Client: The target is a utrophin-like protein from Ecdysozoa.

Target sequence: QQVDGPSATTLKYQRQKDERVDVQKKTFAKWINSQLEKVTEAPISDLFTDLQDGQKLLVLLEMLCGEKVKPERGKMRVHYLNNVNKALQILEKNNVKLVNISNNDIVDGSPKLTLGLVWSIILHWQVKDVMKDMVSVDNDNNY

Starting minibinder: DDEEEEEEEGGGLDKLFSELQSLIKEGYRLLREARRKGASPKDIKKIRKAIKKIRKIKDQFEDYMEEALSQ

Consultant: All structures and binding changes here are computed predictions, not measurements.

Client: What does D43R+Q60F do to the binder?

Consultant: Predicted affinity decreases, so the starting design remains the running best. In binder helix 2, Arg43 keeps the aspartate's contact with target Val137, adding a hydrogen bond to its backbone and a salt bridge to target Asp138. Phe60 grazes target Lys30, where glutamine had no lasting partner. These apparent gains don't explain the decrease.

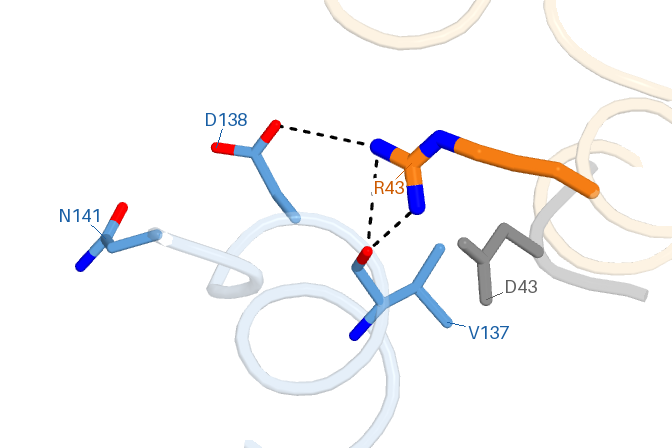
D43R beside target Val137, Asp138 and Asn141, with the old side chain gray, the new one orange and target residues blue. Only one of the repeated predictions is pictured each time, with dashes for its possible hydrogen bonds; some don't hold up in repeat predictions, and the text doesn't count them.

Client: What about E8R+K46V+A50E?

Consultant: Predicted affinity is about unchanged, and the mutant is set aside. Binder loop position 8 stays free of the target, and Val46 meets target Val137 as lysine did. Glu50 retains alanine's contact with target Met134 but brings a negative charge near target Asp133. A new salt bridge from binder Lys53 to that aspartate may offset the repulsion.

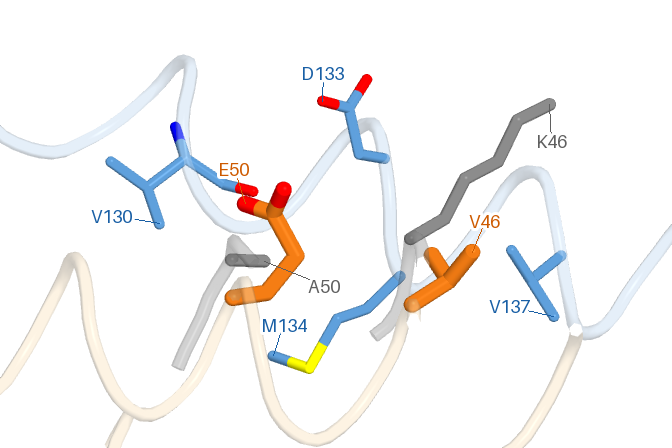
A50E and K46V with target Val130, Asp133, Met134 and Val137.

Client: And G12A+K42R?

Consultant: Predicted affinity increases, making this the running best. In binder helix 1, Ala12 keeps glycine's backbone hydrogen bond to target Gln24, while its methyl group nestles against target Phe28, Leu115 and Trp119. Neither residue at binder position 42 engages the target, and binder Lys53 gains a salt bridge to target Asp133. Filling a small hydrophobic hollow is a plausible cause, though the substitutions aren't tested separately.

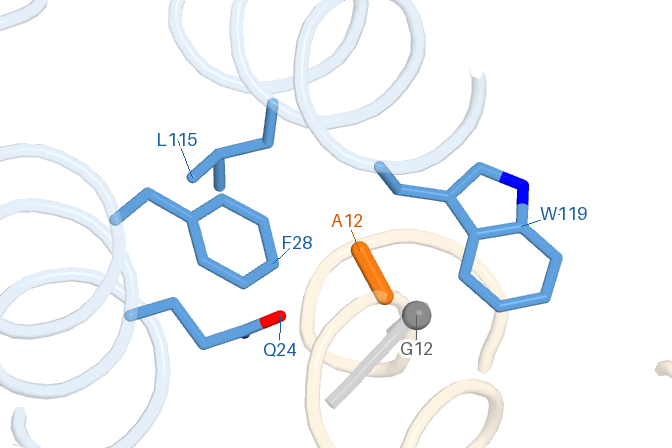
G12A among target Gln24, Phe28, Leu115 and Trp119.

Client: How does I54L+Y64W fare on that background?

Consultant: It increases predicted affinity, and both helix 2 substitutions carry forward. Leu54 rests against target Val130, as isoleucine did. Tyr64 touched target Thr27, Lys30 and Trp31 and hydrogen-bonded to Ser34; Trp64 lies against the latter three without that bond. The broader ring may suit this surface, but the binder also shifts, and its Gly10 loses a backbone hydrogen bond to target Gln24, so the cause is hard to isolate.

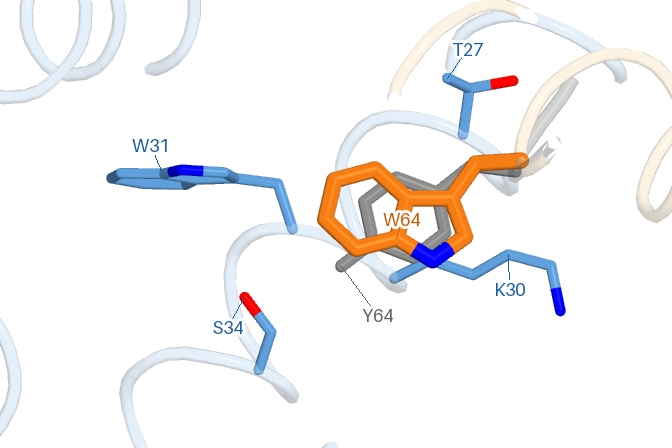
Y64W beside target Thr27, Lys30, Trp31 and Ser34.

Client: What happens with L13N+I57L?

Consultant: Predicted affinity decreases sharply, and neither is kept. Binder Leu13 contacted target Gln24, Thr27 and Phe28, with a backbone hydrogen bond to Gln24. Asn13 merely touches Gln24, and neighboring binder Ala12 loses a backbone hydrogen bond to target Trp119. Leu57 preserves isoleucine's contact with target Gln126. The likelier problem is a polar amide where leucine covered a largely nonpolar patch.

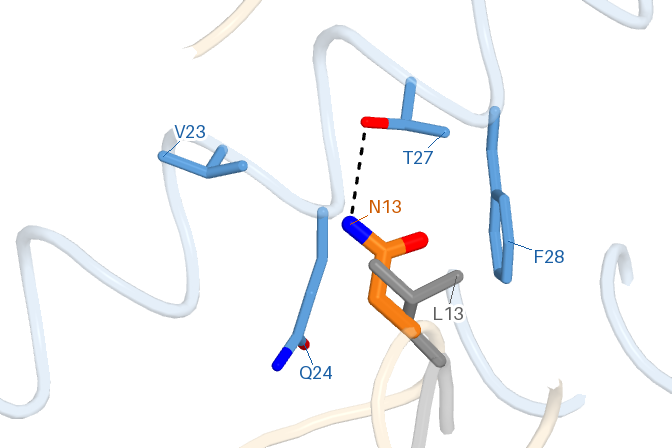
L13N with target Val23, Gln24, Thr27 and Phe28.

Client: How about L23F+K46R?

Consultant: There is little change in predicted affinity, so the running best stands. In binder helix 1, Phe23 keeps leucine's contact with target Met131 and also reaches Val127. Arg46 sits against target Val137 just as lysine did. The larger ring seems to fit, but touching more of the target brings no evident benefit.

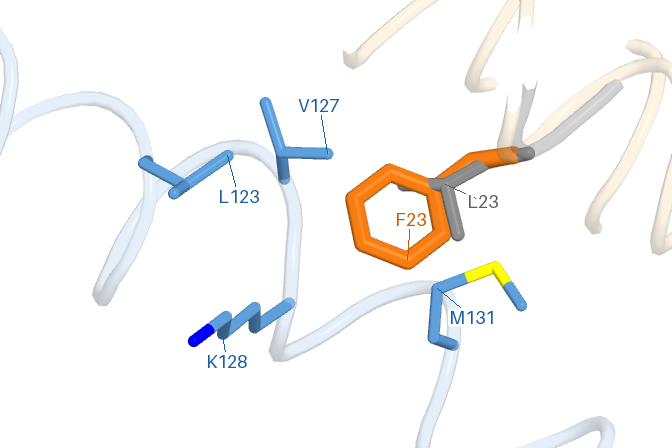
L23F near target Leu123, Val127, Lys128 and Met131.

Client: And E3R+L30M?

Consultant: Predicted affinity holds about level, and the pair is dropped. Binder loop position 3 has no lasting target partner with either charge. In helix 1, Met30 takes over leucine's contact with target Met134, one hydrophobic side chain apparently doing the job of another.

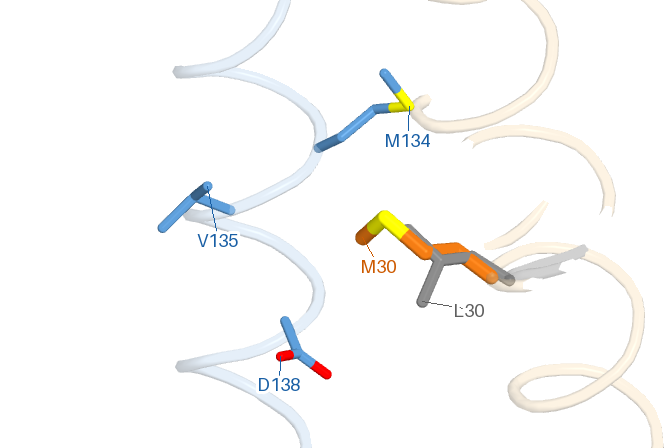
L30M beside target Met134, Val135 and Asp138.

Client: What does R42E+A68I give?

Consultant: Much the same predicted affinity, so neither is adopted. Binder position 42 remains out of contact. Near the end of helix 2, Ala68 touched target Val23 and Lys26, and Ile68 extends that to Thr27 and Lys30. There appears to be room for a larger aliphatic group, without much need for one.

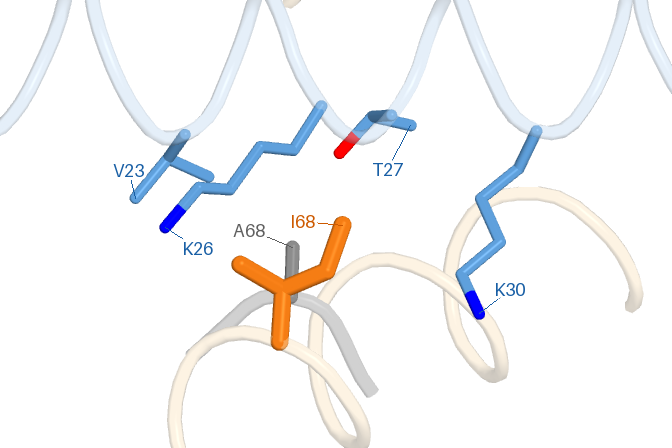
A68I with target Val23, Lys26, Thr27 and Lys30.

Client: What about E3Q+D43V?

Consultant: Predicted affinity hardly moves, leaving the running best in place. Binder Gln3, like the glutamate, finds no steady partner. Val43 settles against target Val137, which aspartate only brushed. Two valines are chemically compatible, but this contact may be too peripheral to matter.

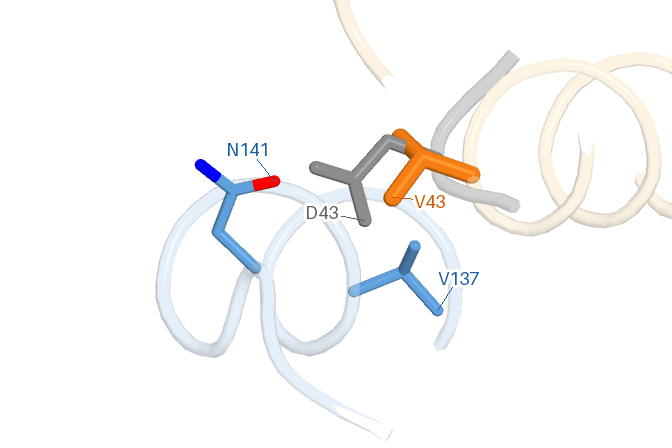
D43V near target Val137 and Asn141.

Client: How does L13Y+F61H compare?

Consultant: It brings a large decrease in predicted affinity and is discarded. Binder Tyr13 retains leucine's contacts and backbone hydrogen bond. In helix 2, Phe61 lay among target Thr27, Phe28, Trp31 and Ile122; His61 keeps only the latter two and hydrogen-bonds to target Gln126. The binder also shifts. A smaller, more polar ring may serve this hydrophobic site poorly, although tyrosine's bulk could contribute too.

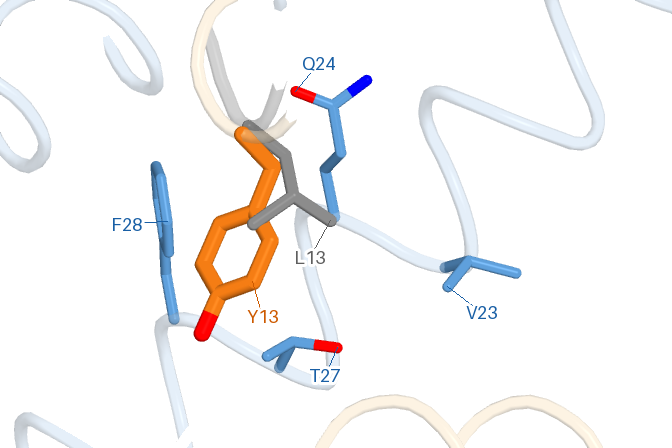
L13Y beside target Val23, Gln24, Thr27 and Phe28.

Client: And K15I+A50R+W64T?

Consultant: Predicted affinity decreases steeply, so none carries forward. In binder helix 1, Ile15 meets target Trp119 as lysine did. Arg50 reaches target Val130 and Asp133 in addition to alanine's partner, Met134. Thr64 touches target Thr27 and Lys30 but gives up tryptophan's contacts with Trp31 and Ser34. Losing that broad aromatic surface is a reasonable explanation, though the other substitutions can't be cleared.

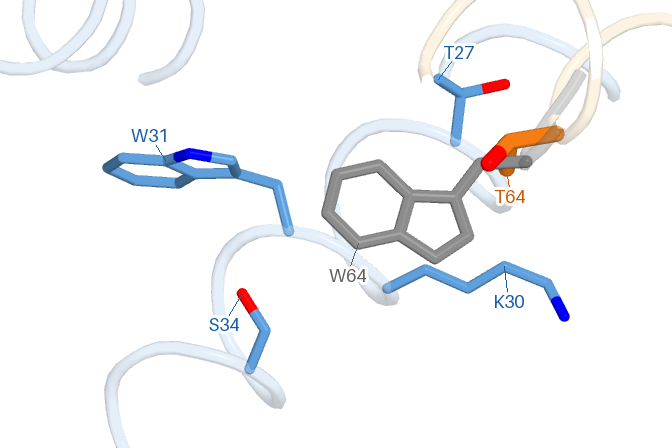
W64T with target Thr27, Lys30, Trp31 and Ser34.

Client: What comes of E8S+E9F?

Consultant: Predicted affinity stays roughly where it was, as does the running best. Neither glutamate in this binder loop held on to the target, and Ser8 doesn't either. Phe9 skims target Val99, Lys112, Leu115 and Gly116, while binder Gly10 regains its backbone hydrogen bond to target Gln24. Such glancing contact probably buries too little of the ring to help.

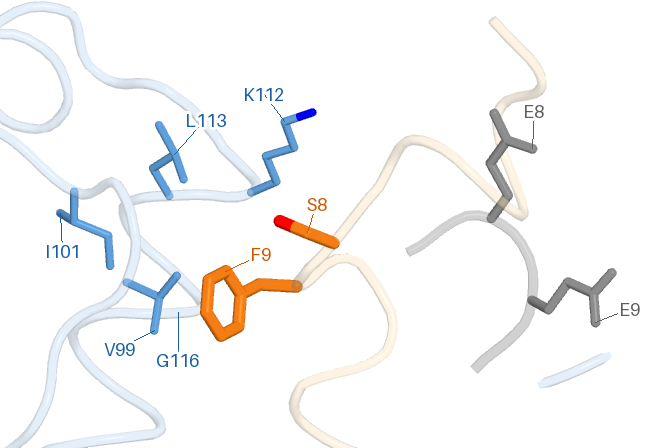
E9F and E8S near target Val99, Ile101, Lys112, Leu113 and Gly116, with the old binder overlaid on the new pose.

Client: How about L20V+R42I?

Consultant: No appreciable change in predicted affinity follows, and the mutant isn't retained. In binder helix 1, the shorter Val20 still reaches leucine's partner, target Val127, which binder Ile57 now touches too. Position 42 again makes no steady contact. Its apparent indifference to side chain chemistry supports the idea that Ala12 accounts for the gain from G12A+K42R.

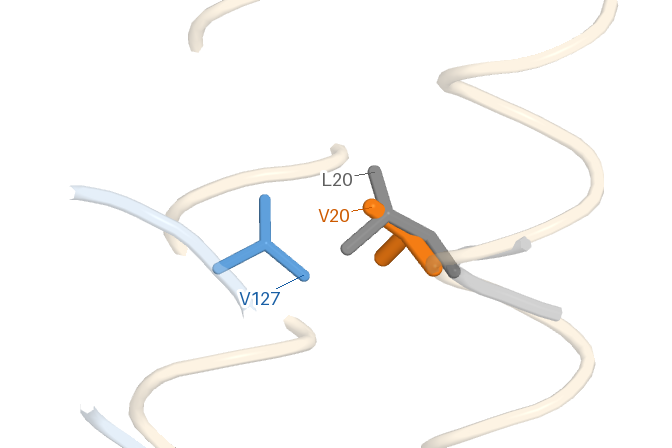
L20V beside target Val127.

Client: What does E8V+F61V do?

Consultant: Predicted affinity decreases greatly, and the running best is unchanged. Binder Val61 only grazes target Thr27, losing phenylalanine's contacts with Phe28, Trp31 and Ile122. Binder Ala12 also loses its backbone hydrogen bond to target Trp119. Position 8 stays out of contact and tolerates other replacements, which points toward F61V. Hydrophobicity alone seems insufficient here: the side chain probably has to be large enough to fill the site.

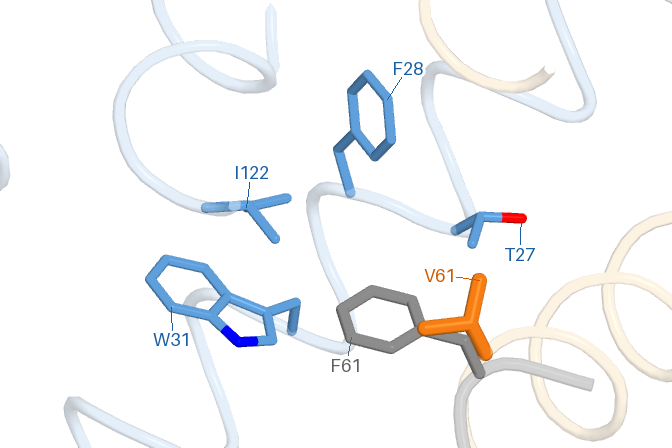
F61V among target Thr27, Phe28, Trp31 and Ile122.

Client: And A50F+A68H?

Consultant: This pair decreases predicted affinity and is left behind. Binder Phe50 adds target Val130 and Met131 to alanine's contact with Met134. His68 keeps target Lys26 but loses Val23, which both alanine and isoleucine reached. A polar ring may suit that spot less well, or Phe50 may fit awkwardly despite its extra contacts; this mutant can't distinguish the two.

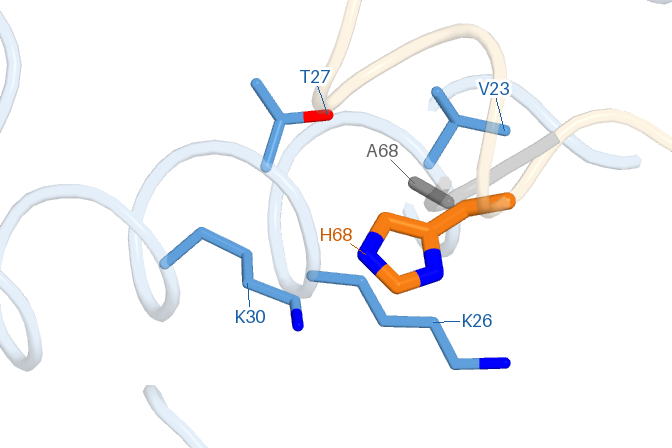
A68H with target Val23, Lys26, Thr27 and Lys30.

Client: What happens with G27L+A50K+M65E?

Consultant: Predicted affinity increases, and all three join the running best. In binder helix 1, Gly27 scarcely reached target Met134, whereas Leu27 lies against both Met131 and Met134. Lys50 keeps target Met134, adds Val130 and hydrogen-bonds to that valine's backbone. In helix 2, Glu65 trades methionine's faint contacts with target Val23 and Thr27 for a salt bridge to Arg20. The binder shifts, its Trp64 gaining target Thr27 and its Leu30 easing away from target Met134. Both hydrophobic coverage and polar pairing could help, so no single substitution gets the credit.

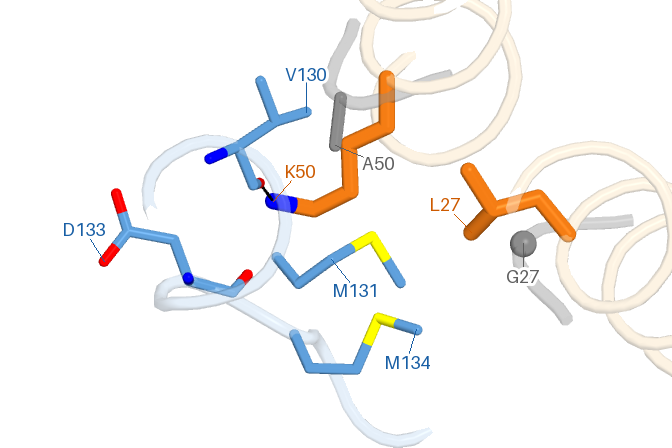
A50K and G27L beside target Val130, Met131, Asp133 and Met134.

Client: What about L30A+K46I?

Consultant: Predicted affinity is essentially the same, and neither is taken up. Binder Ala30 gives up leucine's now marginal contact with target Met134. Ile46 brushes target Val135, where lysine had no steady partner. Binder Lys50 loses its hydrogen bond to the backbone of target Val130, suggesting that this bond isn't essential.

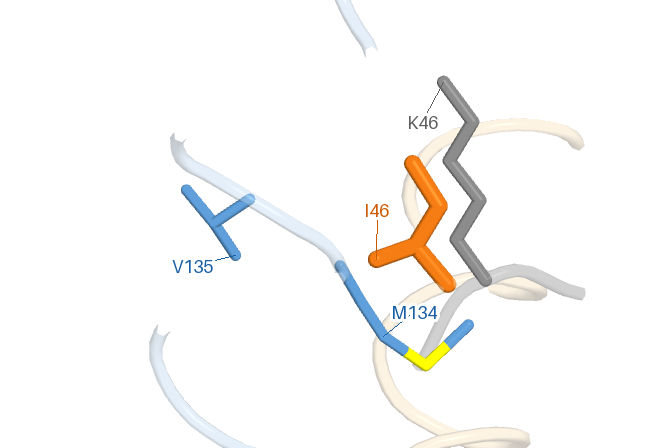
K46I near target Met134 and Val135.

Client: Which design is best overall?

Consultant: The one carrying G12A+G27L+K42R+A50K+I54L+Y64W+M65E. Its predicted affinity is far higher than the starting design's, and its interface is modelled with confidence.

Final sequence: DDEEEEEEEGGALDKLFSELQSLIKELYRLLREARRKGASPRDIKKIRKKIKKLRKIKDQFEDWEEEALSQ

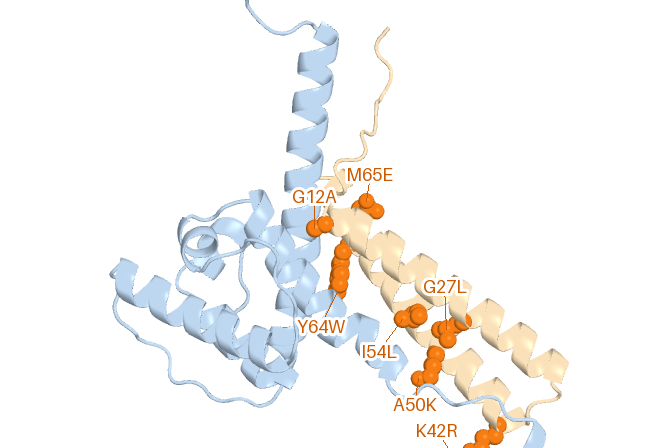
The whole final complex, with the target pale blue, the binder pale orange and side chains that differ from the start as orange spheres.

Client: So what does this target want from a binder?

Consultant: The predictions favor closely fitted hydrophobic side chains around target Phe28, Trp31, Trp119 and Ile122. On the binder, that means a small alanine at 12 and an aliphatic leucine at 13, both with backbone hydrogen bonds to target Gln24, plus large aromatics: phenylalanine at 61 and tryptophan at 64.

They also favor, as a set, binder Leu27 against target Met131 and Met134, binder Lys50 alongside target Val130, and binder Glu65 opposite target Arg20. Salt bridges from binder Asp14 to target Arg20 and from binder Glu67 to target Lys30 appear in both the starting and final designs, though no mutant tests them.

Avoid shrinking binder positions 61 and 64 or putting polar groups at 13 and 61. Every mutant that does so shows a large predicted decrease, albeit always alongside other substitutions. Expect little from binder positions 3, 8 and 42, or from hydrophobic swaps at 20, 23 and 30. Extra contacts at the edges often leave predicted affinity flat, so the predictions favor keeping the hydrophobic center filled before building outward.